# Mutations in a minibinder against an ABC transporter ATP-binding protein

The target was an ABC transporter ATP-binding protein from Inconstantimicrobium porci, possibly a single domain of it.

Target sequence: MEKIIRVNNLIFGGERGLYWRLSAEENMKYFGDLYRIPDEELKQRIPYLIDIVGLSGREKEKVENFSKGMKQRLQIARSLINKPEVLFLDEPTIGLDPVGARELRSIILKLKSIGTTVILTTHYMYEAYELCDRIALINKGEVIDVDTSRNLKIKYIGNGELFGLYNY

Starting binder sequence: DKYEEIQRLINELFKEGGDKEIIEKLAKLMSKKSFKKLVIAIAVKPGQNKKEIQKLLNMSKEELMKRLSEIFKKGKIEPEIVALVEQ

Modelled complex:
């Protein structure tokens, strides 16, 4: 007879980040089990998500050996294990080096292409242009503009205006 | 991890609508700054003007909770991909 044990910290999502002494696939299995995803489904879903975030071939390495960017990408894969409709990414590239930031943005674009809706905040206009459909541009507590990414490109770049807001 | 719980609650918000308990939990877990960003991102719609977003920027956390509840009382909200760019 199997008893289902619930603890508030584990049921309300992860109580911590990644388990550093575990591998990427072991972390995904742990969190998949916390969400009670059937083993048959996890067998297919874990390799799929690891591939989506660009960690194929590294799934058996301990997370403690991952770069900050690799850890961030694994956290995104973990967040996807229960098939969320919406993913909120608050400053997702802050603190990453330029290569890591570019890799993470590429993954975010891939999430959009497979039907995951991403709500994004950023300090970087070039990230907003690359990743988002609509942009609310705020400077020093004041709303400068609110429009689609396409319209903002036309309005400010297509008119020959060069401004720090669109510099990349 | 607060981030994981916040993600779960955001998904419940969109999936099941603007339950007051879900909104209260989000507000408790998130800083005022992050919660404000979330509410603005959800509120931004095609044709939304600067005045409406500016009002949200000036709201207290309690006012933002009420605004979020009002948004979801009108029915299901289709999520949009929105950036807040602060400089």
């Amino acid at each position: 007879m199997e008893k289902i044990i619930r603890v508030n910290n584990l049921i309300f999502g992860g109580e911590r980040g990644l388990y550093w002494r575990l591998s990427a696939e072991e972390n995904m299995k742990y969190f998949g089990d916390l969400y009670r995803i059937p083993d048959e489904e996890l067998k297919q879903r874990i390799p799929y998500l690891i591939d989506i975030v660009g960690l194929s071939g590294r799934e058996k390495e301990k997370v403690e050996n991952f770069s900050k960017g690799m850890k961030q990408r694994l956290q995104i894969a973990r967040s996807l294990i229960n098939k969320p409709e919406v993913l909120f990414l608050d400053e997702p590239t802050i603190g990453l080096d330029p290569v890591g930031a570019r890799e993470l943005r590429s993954i975010i674009l891939k999430l959009k292409s497979i039907g995951t809706t991403v709500i994004l905040t950023t300090h970087y206009m070039y990230e907003a242009y690359e990743l988002c459909d609509r942009i609310a541009l705020i400077n020093k507590g004041e709303v400068i503009d609110v429009d689609t990414s396409r319209n903002l490109k036309i309005k400010y770049i297509g008119n020959g205006e060069l401004f720090g807001l669109y510099n990349y | 991890d607060k981030y994981e719980e916040i993600q779960r609650l955001i998904n419940e918000l969109f999936k099941e609508g603007g339950d007051k308990e879900i909104i209260e939990k989000l507000a408790k877990l998130m800083s005022k700054k992050s919660f404000k960003k979330l509410v603005i991102a959800i509120a931004v719609k095609p044709g939304q003007n600067k005045k409406e977003i500016q009002k949200l920027l000036n709201m207290s956390k309690e006012e933002l909770m009420k605004r979020l509840s009002e948004i979801f009382k009108k029915g299901k909200i289709e999520p949009e991909i929105v950036a807040l760019v602060e400089q």

All structures and binding outcomes came from computational prediction, not measurement.

## D1E

Predicted binding deteriorated after D1E. Asp1, at the binder's N-terminus, had formed a salt bridge with target Arg78, whereas Glu1 only grazed target Phe12, Gly13 and Gly14. The longer side chain kept the charge but apparently placed it less well.

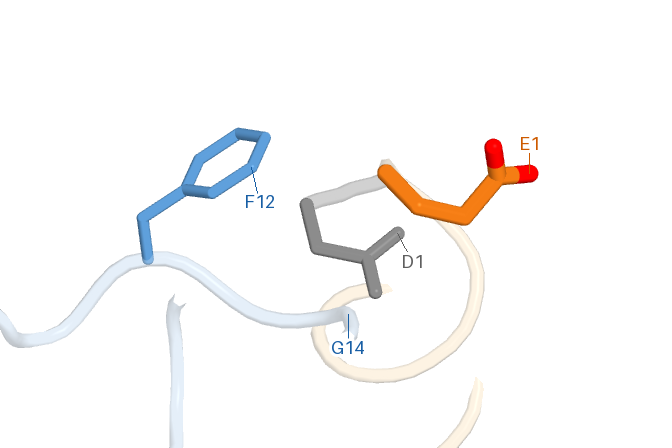
D1E near target Phe12 and Gly14, with the old binder overlaid on the new pose, the old side chain gray, the new one orange and target residues blue. These views use one predicted model apiece and draw its polar contacts as dashes; the text follows the consensus of the predictions, so the two can differ.

## E4D

E4D was inconsequential for predicted binding, so the starting design remained the incumbent. In the binder's first helix, Asp4 kept Glu4's salt bridge with target Arg78 but lost the packing against it and a hydrogen bond to target Tyr35. Those extra contacts appeared dispensable.

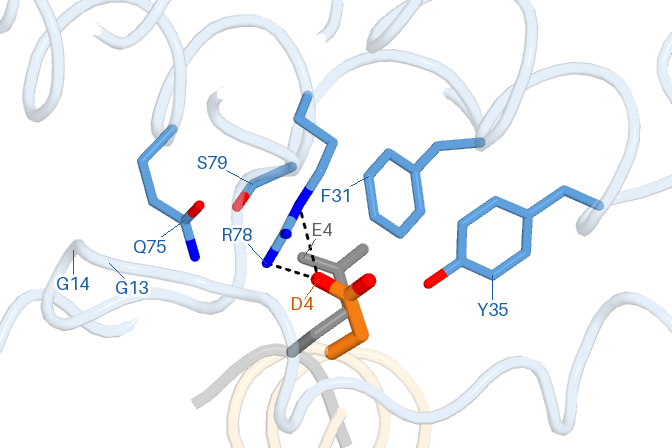
E4D with target Phe31, Tyr35, Gln75 and Arg78.

## F14V+K45W+Q54N+V85K

F14V+K45W+Q54N+V85K loosened the binder's modelled hold on the target. Val14 kept target Val86 but lost Phe14's contact with Ile119, while Trp45 packed on target Val86, Thr117 and Ile119. Asn54 lost a hydrogen bond to the target's Gly141 backbone. In the binder's strand, Lys85 preserved the backbone pairing but gave up target Ile135 and brought a charge beside Met125 and Leu137. That mismatch was one possible cause, though no mutation was isolated.

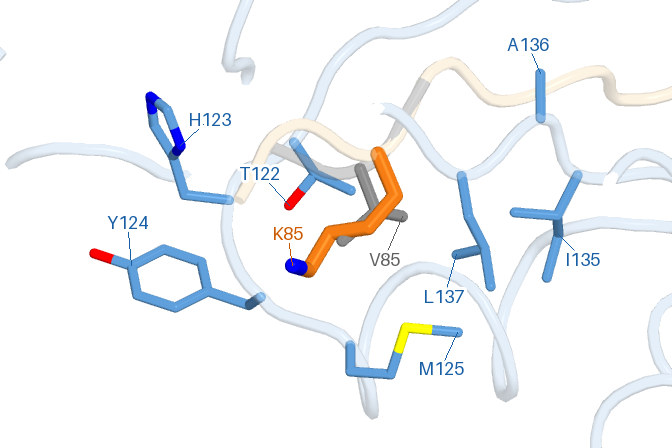
V85K with target His123, Tyr124, Met125, Ile135 and Leu137.

## E5D+N11Y

For E5D+N11Y, the predicted outcome was a loss of affinity. Binder position 5 made no steady contact in either form. Asn11, in the first helix, had hydrogen-bonded to the backbone of target Glu85 and Val86; Tyr11 only packed on target Asn8 and Pro84. The aromatic ring may have been a poor substitute for a small amide beside exposed backbone.

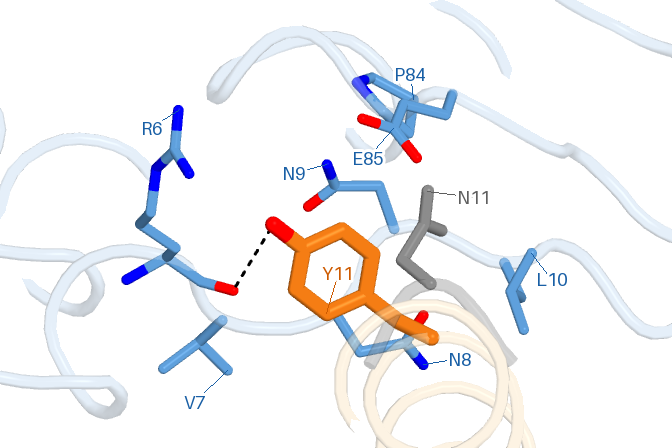
N11Y with target Asn8, Pro84 and Glu85.

## M30F

M30F underperformed the incumbent in predicted binding. Met30, in a binder loop, had rested against target Phe88, but Phe30 found no steady partner. Binder Gln7 also lost its packing on Phe88, and Lys37 its salt bridge with target Asp90. The rigid ring may have disturbed the surrounding fit.

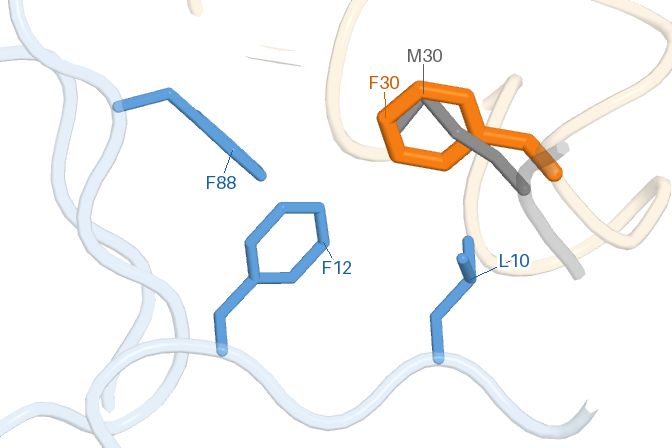
M30F with target Leu10, Phe12 and Phe88.

## L38G

With L38G, modelled binding dropped sharply. Leu38, in the binder's third helix, had packed against target Phe88, and the variant could not be placed on the target with confidence. Glycine removes the hydrophobic side chain and tends to destabilize helices, and either effect could have contributed.

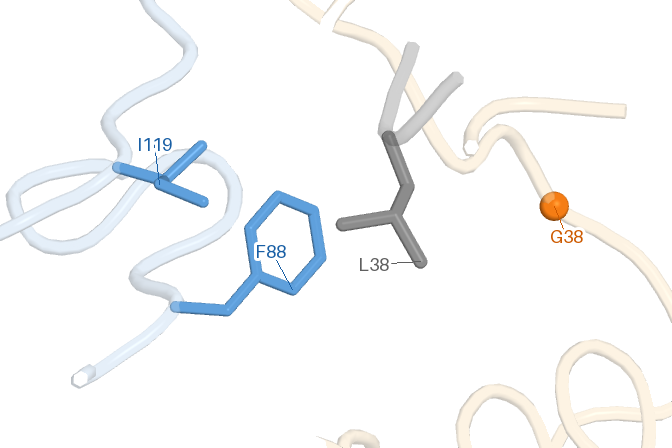
L38G with target Phe88 and Ile119, with the variant overlaid on the earlier design's pose.

## E4R+R8E+I10Y+L57F

Predicted binding deteriorated greatly after E4R+R8E+I10Y+L57F. No reliable complex emerged, leaving only the old contacts as a guide. Binder Glu4 had paired with target Arg78, which arginine could repel, while Arg8 had no steady partner. Binder Ile10 had packed on target Val86 and Phe88, and Leu57 on Ile138 and Val143; aromatic replacements may have crowded both sites.

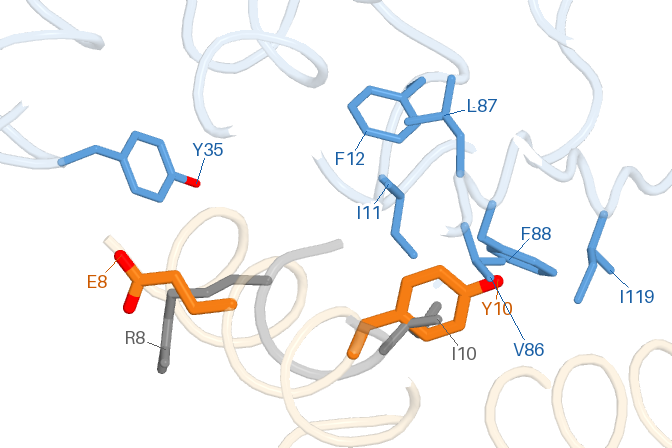
I10Y and R8E with target Phe12, Tyr35, Val86, Phe88 and Ile119.

## K45L

K45L was beneficial for predicted binding, and this variant became the incumbent. Lys45, in the binder's third helix, had contributed a backbone hydrogen bond to target Arg134. Leu45 instead packed on target Thr117 and Ile119, while neighboring Val44 took up a backbone bond to Arg134. A nonpolar side chain plausibly suited this face of the target's strand better than a charged one. Binder Met30 lost its contact with target Phe88, suggesting that this contact was not essential.

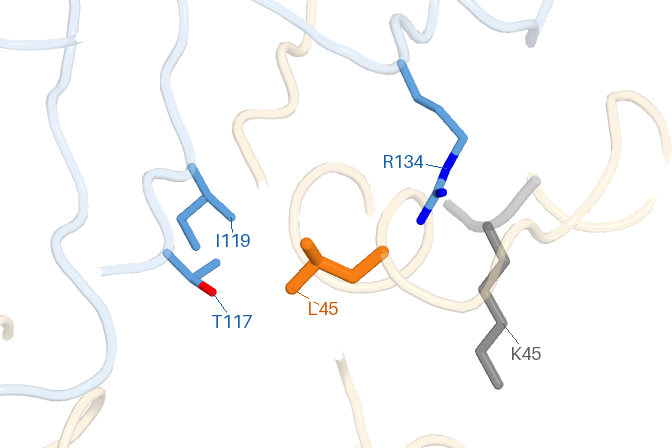
K45L with target Thr117, Ile119 and Arg134, with the old binder overlaid on the new pose.

## Q7E+E16N+Q48L+E80K

Q7E+E16N+Q48L+E80K tightened the modelled hold, and all four mutations were carried forward. In the binder's strand, Glu80 had sat close to the like-charged target Asp133. Lys80 kept the backbone pairing with target Val118 without that repulsion. Leu48 gained a backbone hydrogen bond to target Arg134, Glu7 exchanged bonds to the target's Val86 and Phe88 backbone for one to Tyr35, and position 16 remained off the interface. Charge relief was a plausible but unisolated contributor. Binder Glu4 lost its salt bridge with target Arg78.

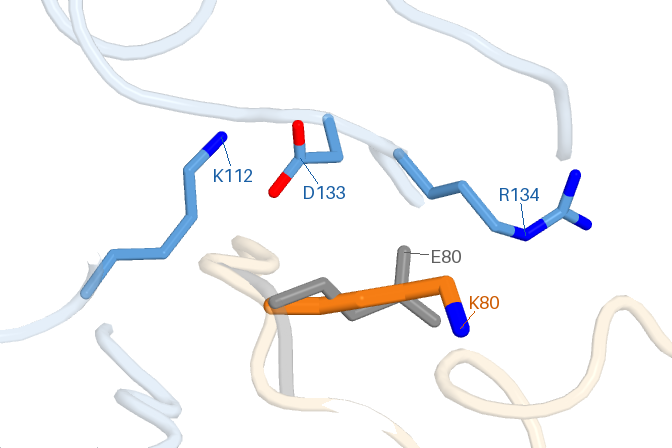
E80K with target Lys112, Asp133 and Arg134.

## E7L

E7L produced no appreciable change in predicted affinity and was not retained. Leu7 gave up the hydrogen bond to target Tyr35 and only brushed target Leu10, Phe12 and Phe88. That bond therefore seemed unlikely to explain the preceding gain.

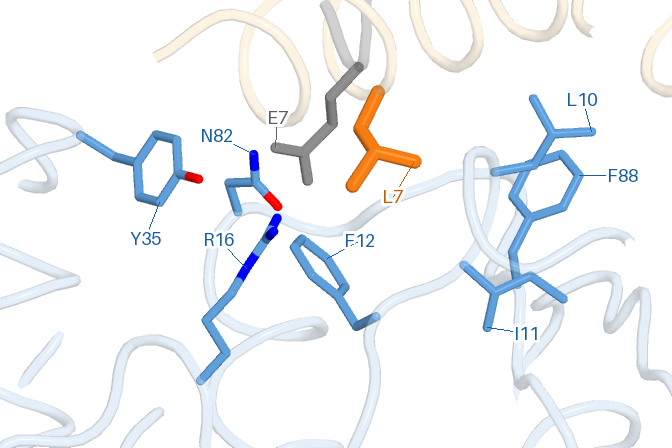
E7L with target Leu10, Phe12, Tyr35 and Phe88.

## Y3H+S34G+V82R+A83V

Y3H+S34G+V82R+A83V fell far below the incumbent in predicted binding. Binder Val82 had paired with the backbone of target Val118 and Leu120, and Ala83 with that of Arg134 and Ala136. Arg82 and Val83 lost these bonds and made only glancing contacts. His3 shifted from target Leu10 and Gly13 to Ile11, and Gly34 largely lost contact with Leu10. Disrupted strand pairing was the likeliest cause, perhaps because the larger side chains did not fit.

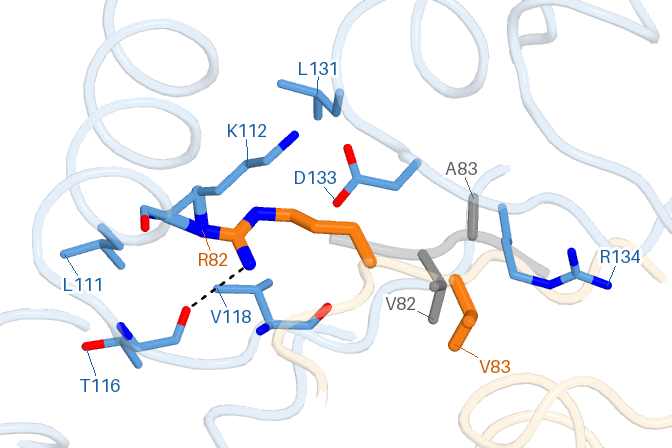
A83V and V82R with target Lys112, Val118, Leu131, Asp133 and Arg134.

## K37A

Modelled binding held steady with K37A, and the incumbent was kept. Lys37, in the binder's third helix, had by now come to lie against target Ile4 and Val7, whereas Ala37 scarcely reached Ile4 and Ile5. The lysine's packing appeared to contribute little.

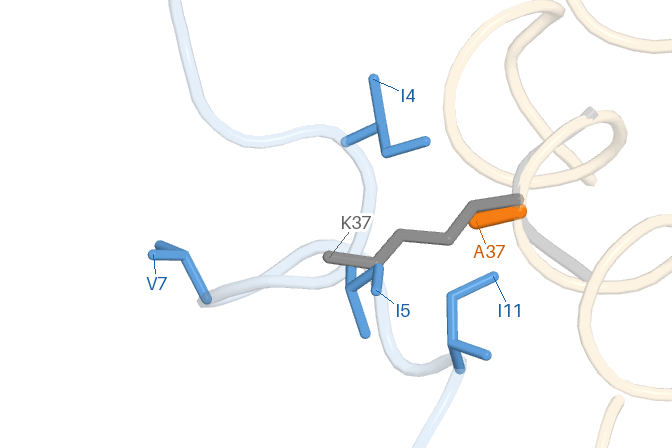
K37A with target Ile4, Ile5, Val7 and Ile11.

## K33M+I42N

Predicted binding deteriorated severely after K33M+I42N. Binder position 33 switched from target Ile5 to Gly141, and Asn42 lost Ile42's marginal contact with target Ile119. These small contacts did not explain so large a loss. Asparagine, polar and poorly suited to helices, may have unsettled the binder's third helix.

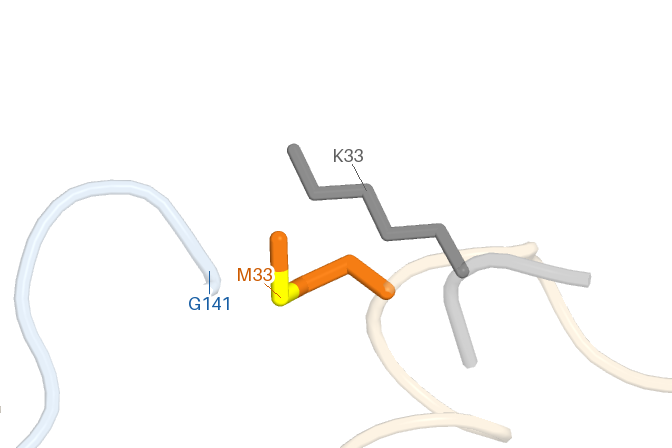
K33M with target Gly141, with the old binder overlaid on the new pose.

## F14V+P79L

F14V+P79L was very harmful to predicted binding. Val14 still packed on target Glu85 and Val86, and Leu79 added target Thr116 to Pro79's contact with Gly115, although binder Leu48 lost its backbone bond to target Arg134. The contacts offered little explanation. The proline may have shaped the approach to the binder's strand, or the smaller Val14 may have packed less fully.

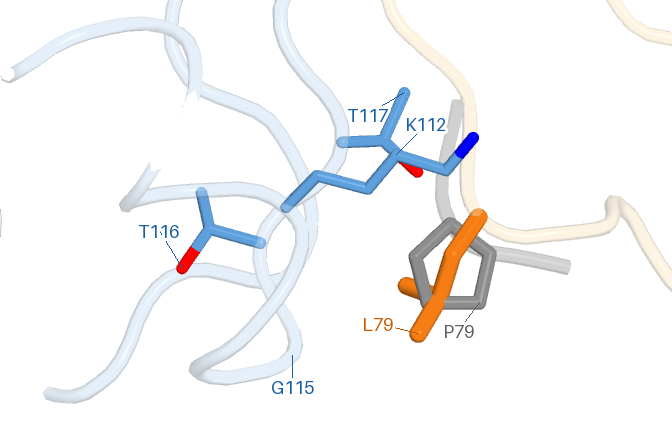
P79L with target Lys112, Gly115, Thr116 and Thr117.

## P46F+K66E

P46F+K66E gave a tighter modelled hold, and this variant became the incumbent. Neither binder position made steady target contact before or after. Elsewhere, binder Lys36 gained a hydrogen bond to the target's Gly141 backbone and Ile40 packed on target Ile138 and Val143, while Asn11, Gln54 and Lys80 lost contacts. The effect was presumably indirect, perhaps because replacing the proline let the third helix settle differently.

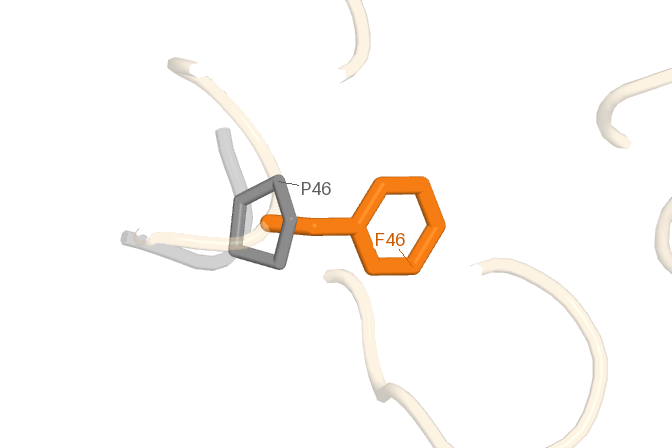
P46F, with no target residue close enough to be drawn.

## I6Y+L38G+A41L+L45V

For I6Y+L38G+A41L+L45V, the prediction was a loss of affinity. Gly38 gave up Leu38's packing on target Phe88, which Tyr6 only skimmed. Leu41 kept Ala41's contact with target Ile119, and Val45 packed on Ile119 as well as Thr117. L38G was the leading suspect given its effect alone, although the decline was smaller here.

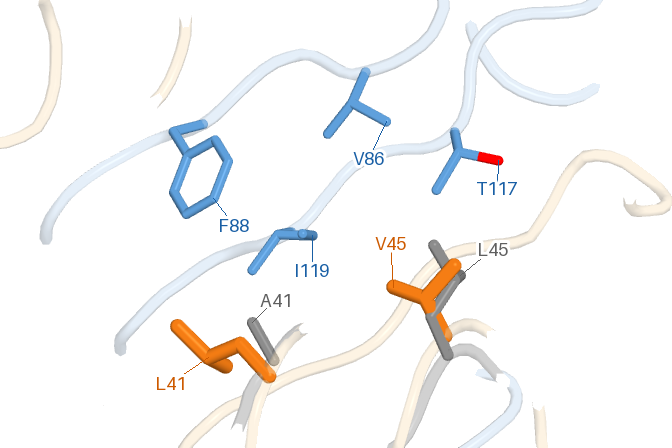
L45V and A41L with target Val86, Phe88, Thr117 and Ile119.

## E4K+L38Y+A41K+A83L

E4K+L38Y+A41K+A83L greatly underperformed the incumbent in predicted binding. Binder position 4 had no steady contact before or after, and Tyr38 still packed on target Phe88. Lys41 put a charged side chain against target Ile119. Leu83 retained its backbone bonds but traded target Leu120 for Thr121, Thr122, Ala128 and Ile135. Crowding there or charge at position 41 could have been responsible, but neither was isolated.

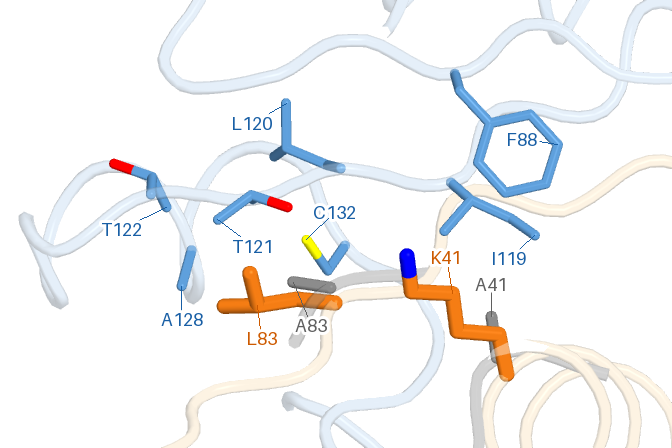
A83L and A41K with target Phe88, Ile119, Leu120, Thr122, Ala128 and Cys132.

## The resulting design

The best design carried Q7E+E16N+K45L+P46F+Q48L+K66E+E80K. It had a confidently modelled interface and was predicted to bind far better than the starting design.

Final binder sequence: DKYEEIERLINELFKNGGDKEIIEKLAKLMSKKSFKKLVIAIAVLFGLNKKEIQKLLNMSKEELMERLSEIFKKGKIEPKIVALVEQ

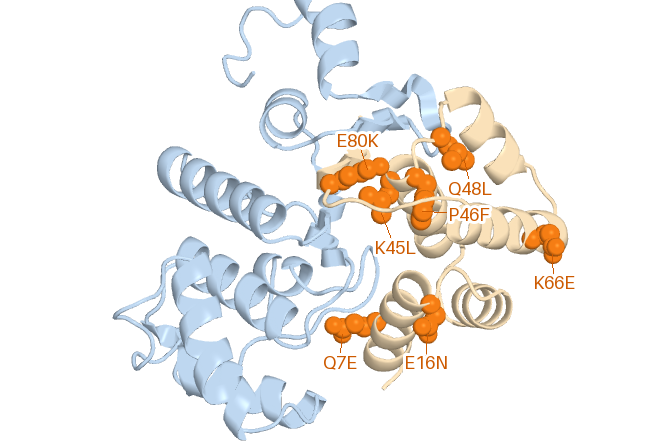
The whole final complex, with the target pale blue, the binder pale orange and side chains that differ from the start as orange spheres.

## What the predictions favored

The modelled interface centered on binder residues 80–87, whose backbone paired with target Val118–Thr122 on one side and Asp133–Ile138 on the other. The predictions favored designs with hydrophobic side chains here: Ile81 against target Ile108, Leu109 and Leu131, Val82 against Ile119, a small Ala83 against Leu120 and Cys132, Leu84 against Ile138, and Val85 against Met125, Ile135 and Leu137. Lysine at position 80 avoided placing an acid beside target Asp133.

The binder's helices covered the adjoining nonpolar surface. Ile10 and Leu38 met target Phe88, Phe14 met Val86, Ala41 met Ile119, Leu45 met Thr117, and Ile40 and Ile53 met Val143. Single mutations supported leucine at positions 38 and 45 and retention of Asp1 and Met30, whereas positions 4, 7 and 37 tolerated the changes made to them alone.

The predictions argued against glycine at position 38. Less certainly, because these changes came in groups, they disfavored enlarging Ala83, shrinking Phe14, replacing Pro79, and putting charged or polar side chains at positions 41, 42, 82 and 85.